Interviewer: What is the target?

Designer: A glutaredoxin family protein from Alicyclobacillus.

Interviewer: And the site?

Designer: A patch made of loops and neighbouring stretches of helix and strand. Every structure and binding effect we discuss is a computed prediction rather than a measurement.

Interviewer: The target's sequence is: MSSNPRVVVYSSPTCSDCNAGKKFLTEHNIDYVDHDVSQQSEADALKKLTGKSIVPTFVINDKILYGFAASREEIEGLLLKSRS

The starting binder, an antibody Fv, is: VH: QVQLVQSGAEVKKPGASVKVSCKASGYTFTDYDIHWVRQAPGQGLEWMGTIDPRLGKTNYAQKFQGRVSMTRDTSTSTVYMELSSLRYEDTAVYYCAREEQPDKFYFYDDYYTYFEYWGQGTLVTVSS VL: QSVLTQPASVSGSPGQSITISCTGTSSDVRYLKYVSWYQQHPGKAPKLMIYEVSKRPSGVSSRFSGSKSGNTASLTISGLQAEDEADYYCFSTANPKSAVFGGGTKLTVL

The predicted pose of the binder on its target:
């Protein structure tokens, strides 16, 4: 069975690390759902999900990762290895 | 009422390991990271690292990489700090402290914290 | 190399104002953006006195104030009292992997 990983990103439009992460996903043709935490309902959902109000937050197959640059190696392992 | 209660004092020989516990109560355990800070006799506070109790993810000060291990047990709301290959200079009081969470989202690159709630401290003495 | 430098000791007389400095020596100015200050009496855990440079937690006397100018954060204690005799530490983070305390300052009340 082959399936694409489920990818969700919590982000803010003014967050450069967030934009770098979304650019990475787009350049590798990885579909993702973006949640803009400048909207209060999305910020509340993030707080409920993780207990932390940090962007970017990546949810990849239920694994939660904070920061794109800080988590880049793990993100690459989860998303690029799964294509093998 | 937020409370952090640590395990009792320990005496260890050089080369041994020590594992200190910190039991949290009065709040949702998995919502707040726990940090470890030590203080050698007559010395200042030294940050050792942190654990995210929801994810089990850790970050250690470089000085302690390879010798420190932080873990948690969500069923007992307890974090643990283990320091291996003990030396005489590891004699210190070890504190756990709860990371305060802001009400608003933060950019990871603009991350900050402070500690309002501290454990009572655990004296670890390394002697032959 | 210390990232946050504090004087080893300061002293003052009852009723005076004193200031404890915390100076960043790193080019990463983010270490001083969100400074907090801790008071520690002998044998006790540290107590948060100031967070986010200048905010006081509930229950901390208004005699304690914090400020920042350039790469130096300051804790000011006005109306100095005997119970203020303690060690004081500044603390900062840049990210979850990068946290540091200053070396500490012993305040003596004469």
């Amino acid at each position: 069975m082959s399936s694409n990983p489920r990818v969700v990103v919590y982000s803010s439009p003014t967050c450069s690390d967030c934009n770098a992460g979304k650019k990475f996903l787009t350049e590798h043709n990885i579909d993702y759902v973006d949640h803009d935490v400048s909207q209060q309902s999305e910020a509340d959902a993030l707080k409920k999900l993780t207990g932390k109000s940090i962007v970017p937050t990546f949810v990849i197959n239920d694994k939660i990762l904070y920061g794109f640059a800080a988590s880049r190696e793990e993100i690459e392992g989860l998303l690029l290895k799964s294509r093998s | 009422q937020v409370q952090l209660v640590q395990s009792g004092a320990e005496v260890k020989k050089p080369g041994a390991s020590v594992k200190v516990s910190c039991k949290a109560s009065g709040y949702t355990f998995t919502d707040y990271d726990i940090h470890w800070v030590r203080q050698a006799p007559g010395q200042g506070l030294e940050w050792m690292g942190t654990i995210d109790p929801r994810l089990g993810k850790t970050n250690y000060a470089q000085k302690f990489q390879g010798r420190v291990s932080m873990t948690r047990d969500t069923s007992t709301s307890t974090v643990y700090m283990e320091l291996s290959s003990l030396r005489y200079e590891d004699t210190a009081v070890y504190y756990c402290a709860r990371e305060e969470q802001p009400d608003k989202f933060y950019f990871y690159d603009d991350y900050y914290t402070y500690f309002e709630y501290w454990g009572q401290g655990t004296l670890v003495t390394v002697s032959s | 190399q210390s990232v946050l430098t504090q004087p080893a000791s300061v002293s003052g007389s009852p009723g005076q104002s004193i200031t404890i400095s915390c100076t960043g020596t790193s080019s990463d100015v983010r270490y001083l953006k969100y400074v907090s200050w801790y008071q520690q009496h002998p044998g006790k855990a540290p107590k948060l006195m100031i967070y986010e440079v200048s905010k006081r937690p509930s229950g901390v006397s208004s005699r304690f104030s914090g400020s920042k100018s350039g790469n130096t954060a300051s804790l000011t204690i006005s109306g100095l009292q005997a119970e203020d005799e303690a060690d004081y530490y500044c603390f900062s983070t840049a990210n979850p992997k990068s946290a540091v305390f200053g070396g500490g300052t012993k305040l003596t009340v004469l």

How do they meet?

Designer: Heavy and light residues are the binder's, numbered sequentially along each chain. Heavy F105 to Y108, in CDR-H3, lie along target S53 to V55. Heavy D33 and D52 form salt bridges with target K52.

Interviewer: Do heavy F107->D and D110->Y make a better or a worse binder?

Designer: A far worse one, by prediction. Heavy F107 rests against target T14, C15 and V55, whereas aspartate keeps only C15. Heavy 110 makes no lasting contact either way. Losing the ring is the likely cause, though this mutant cannot separate the edits.

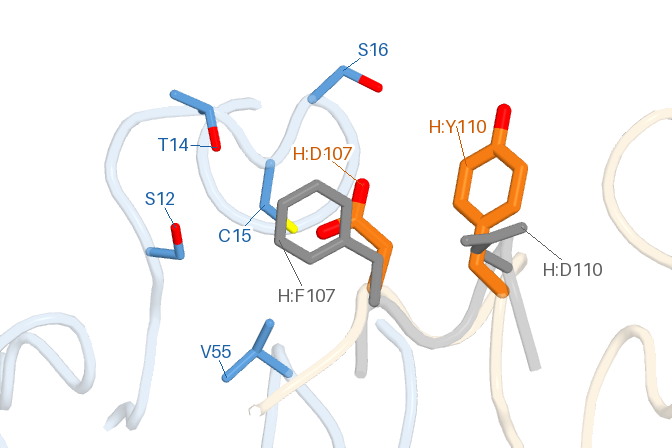
Heavy F107->D and D110->Y with target T14, C15 and V55, old side chains in gray, new in orange and target residues in blue. Throughout, dashed lines are the polar contacts of just the one model drawn; the text goes by what most predictions agree on, which may be fewer bonds.

Interviewer: Is binding gained or reduced with heavy T30->V and Y106->H?

Designer: Neither; predicted binding is about the same, so we keep the starting design. Heavy 106 hydrogen-bonds backbone to backbone with target S53 and V55, which histidine does too. Heavy 30 stays off the target, and heavy K57 gains a bond to target I64's backbone.

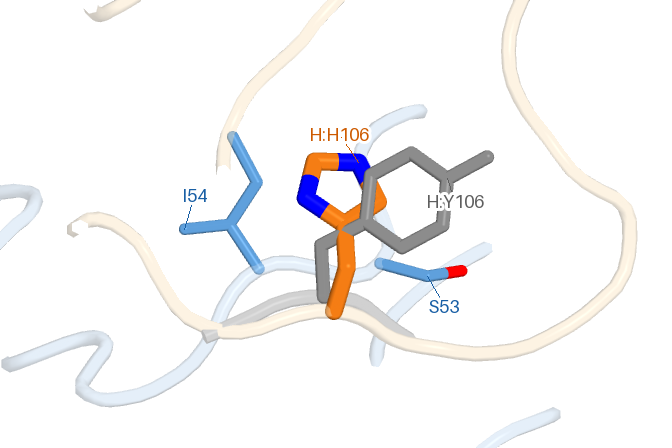
Heavy Y106->H with target S53 and I54.

Interviewer: Where does the mutant with heavy Y111->F and light A99->G land relative to the working design?

Designer: Below it, in the predictions. Either ring at heavy 111 touches target I54, and light 99 has no stable contact before or after. Heavy D31 and Q101 even gain contacts, so the interface doesn't explain the drop.

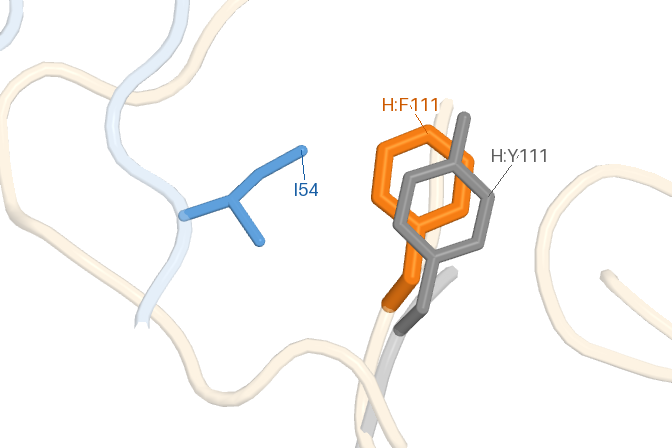
Heavy Y111->F with target I54.

Interviewer: Do heavy F107->D and D109->Y improve or worsen the binder?

Designer: They are predicted to worsen it. Tyrosine at heavy 109 removes a negative charge near target D17, touches A69 and bonds to A70's backbone. But aspartate at heavy 107 gives up the ring's contacts and brings its own charge near D17. Both mutants with that aspartate suffer, which suggests the position prefers a nonpolar side chain.

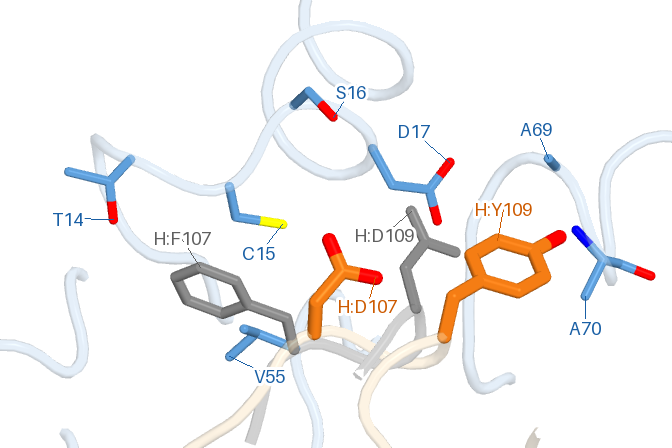
Heavy F107->D and D109->Y with target C15, D17, A69 and A70.

Interviewer: Does heavy F105->I gain or lose binding?

Designer: It gains predicted binding and becomes the working design. Isoleucine keeps target V37, S53 and V55, and trades polar S12 for nonpolar A43. A compact, branched side chain may fit this hydrophobic patch better than a flat ring.

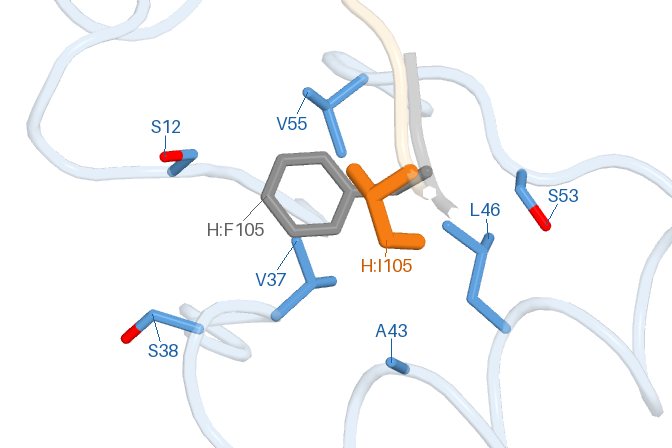
Heavy F105->I with target S12, V37, A43, S53 and V55.

Interviewer: Where do heavy D110->E and Y114->W put us?

Designer: Above the working design, by prediction, so both carry forward. Neither position holds a contact with the target before or after. They might influence the loop's shape, but I can't credit either alone.

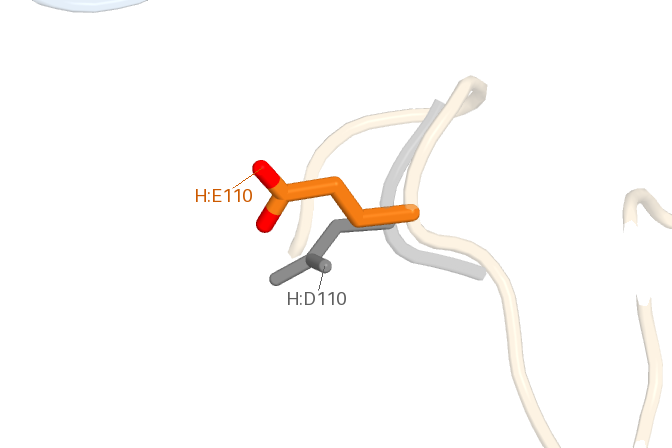
Heavy D110->E, with no target residue near enough to draw.

Interviewer: Does heavy I105->F give a better or a worse binder?

Designer: A worse one, as modelled. The ring trades target A43 back for S12, while heavy Y106 loses side contact with target S53 and heavy F107 leaves target T14. The preference for isoleucine holds in this new background.

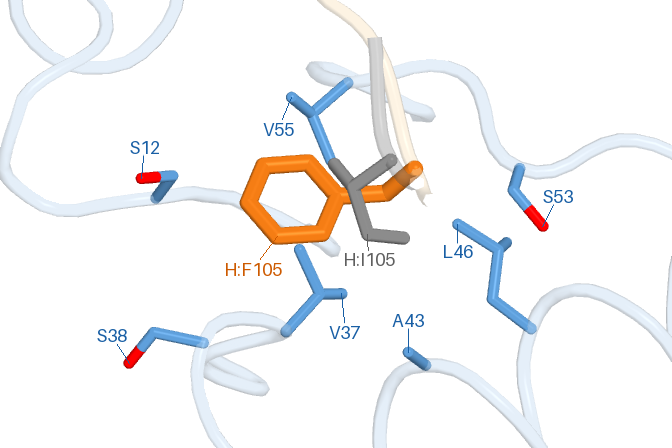
Heavy I105->F with target S12, V37, A43, S53 and V55.

Interviewer: Is binding gained or reduced with heavy Y108->V?

Designer: Sharply reduced, in the prediction. Tyrosine spans target I54, Y66, G67 and A70. Valine keeps I54, G67 and the backbone bond to V55, but seems too short to reach the rest.

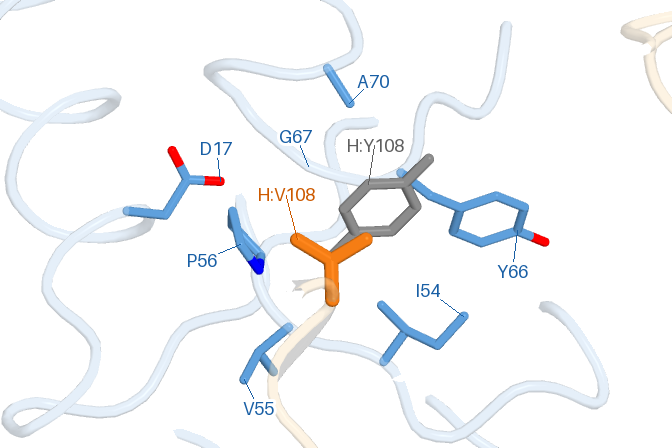
Heavy Y108->V with target I54, Y66, G67 and A70.

Interviewer: Where does heavy Y108->T land?

Designer: Far below the working design, by computation. Threonine retains just target G67 and the backbone bond to V55. Nonpolar valine and polar threonine both fall well short, so the tyrosine's reach is probably what matters.

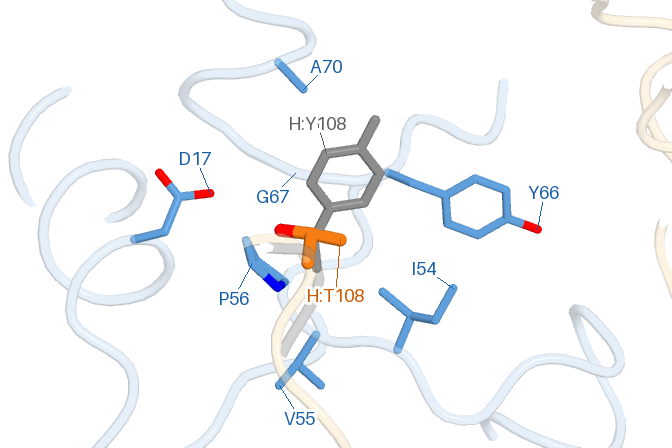
Heavy Y108->T with target I54, V55, Y66 and G67.

Interviewer: Is the binder better or worse with heavy D33->N and I105->L?

Designer: It is predicted to be far worse. Asparagine reduces the salt bridge with target K52 to a hydrogen bond. Leucine misses target A43, and heavy Y106 loses side contact with target S53. Either edit could be responsible.

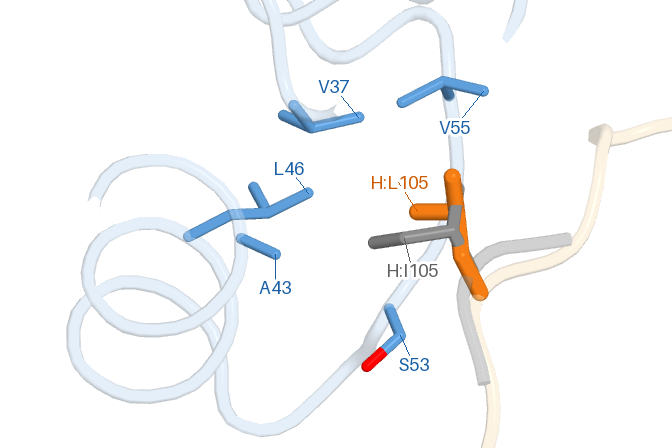
Heavy I105->L with target V37, A43, S53 and V55.

Interviewer: What does heavy D52->R do to binding?

Designer: It reduces predicted binding. The salt bridge to target K52 goes, and arginine bonds to target T50's backbone instead. Heavy R54 loses T50, and heavy L55 loses target Y66. Heavy E99 picks up K52, apparently without making up for this charge reversal beside a lysine.

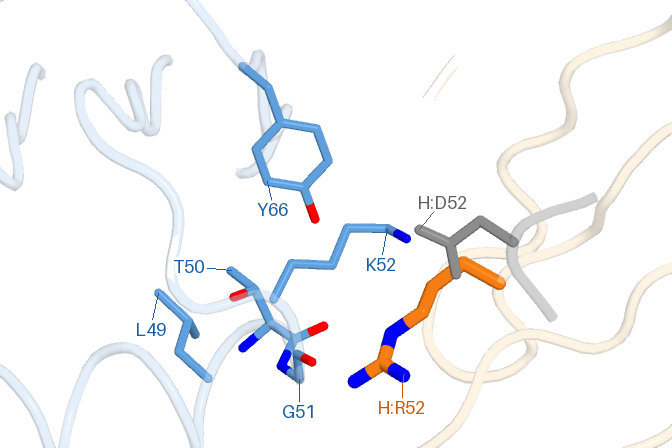
Heavy D52->R with target T50, K52 and Y66.

Interviewer: Where does heavy I105->L land by itself?

Designer: Below the working design, as modelled. Again target A43 is missed and heavy Y106 loosens against target S53. Leucine is isoleucine's size, so the branching probably matters. The drop is milder than with heavy D33->N alongside, suggesting that edit carries its own cost.

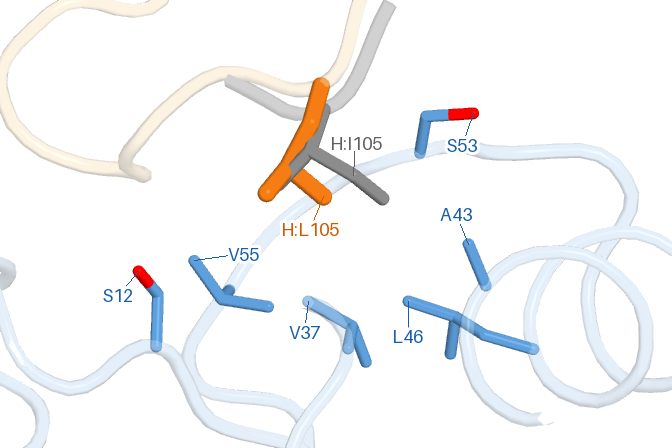
Heavy I105->L with target V37, A43, S53 and V55.

Interviewer: Does heavy I105->D make a better or a worse binder?

Designer: Far worse, by prediction. Aspartate touches only target S53, abandoning V37, A43 and V55, and heavy R54, L55 and F107 also lose contacts. A charge is probably costly against this nonpolar patch.

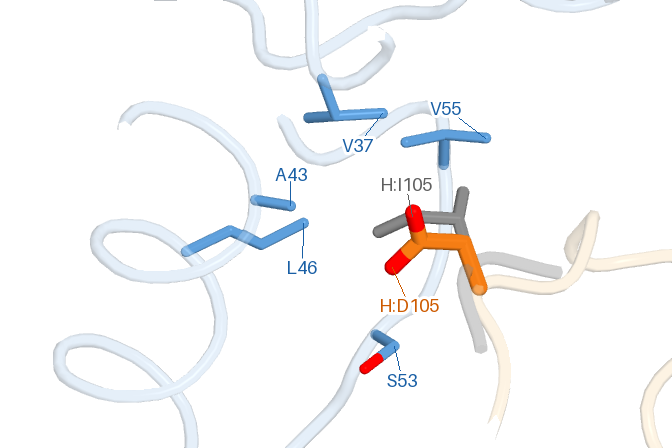
Heavy I105->D with target V37, A43, S53 and V55.

Interviewer: Is binding gained or reduced with heavy P102->S?

Designer: Gained, in the prediction, and this becomes the working design. The contacts don't say why: neither residue holds the target, heavy I105 loses target A43, and heavy R54 and L55 lose contacts too. Removing proline may let the loop relax. Touching A43 evidently isn't essential.

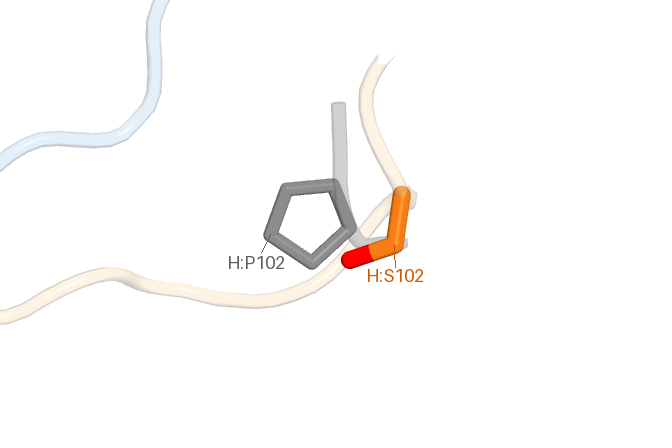
Heavy P102->S, with no target residue near enough to draw.

Interviewer: Where does heavy D33->H land?

Designer: Below the working design, by prediction. Histidine touches target K52 and bonds to T50's backbone, but heavy 33 and D52 both lose their salt bridges to K52. New ones, from heavy E99 to target K52 and heavy D103 to target K47, seem not to compensate.

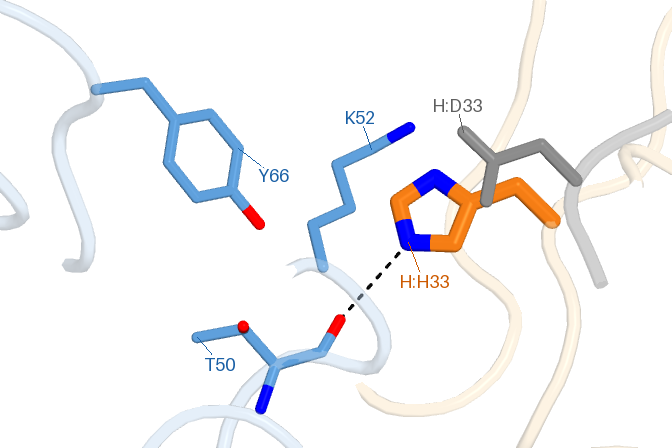
Heavy D33->H with target T50, K52 and Y66.

Interviewer: Which design is best overall?

Designer: The one carrying heavy P102->S, F105->I, D110->E and Y114->W. It is predicted to bind far better than the start, with a confidently modelled interface.

Its sequence is: VH: QVQLVQSGAEVKKPGASVKVSCKASGYTFTDYDIHWVRQAPGQGLEWMGTIDPRLGKTNYAQKFQGRVSMTRDTSTSTVYMELSSLRYEDTAVYYCAREEQSDKIYFYDEYYTWFEYWGQGTLVTVSS VL: QSVLTQPASVSGSPGQSITISCTGTSSDVRYLKYVSWYQQHPGKAPKLMIYEVSKRPSGVSSRFSGSKSGNTASLTISGLQAEDEADYYCFSTANPKSAVFGGGTKLTVL

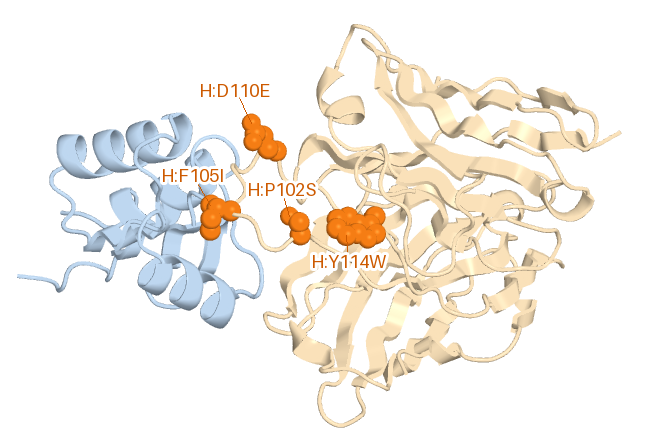
The whole final complex, target pale blue and binder pale orange, with side chains that differ from the start as orange spheres.

Interviewer: So what does this target want from a binder?

Designer: The predictions favor a CDR-H3 whose backbone pairs with target S53 and V55 through heavy 106 and 108, flanked by nonpolar side chains. That means isoleucine at heavy 105 against target V37 and V55, phenylalanine at heavy 107 over target T14 and C15, and tyrosine at heavy 108 reaching target Y66 and A70. They also favor aspartates at heavy 33 and 52 around target K52.

They disfavor acids at heavy 105 or 107, short side chains at heavy 108, and giving up either aspartate beside K52. Loop positions away from the target, such as heavy 102, can also improve predicted binding.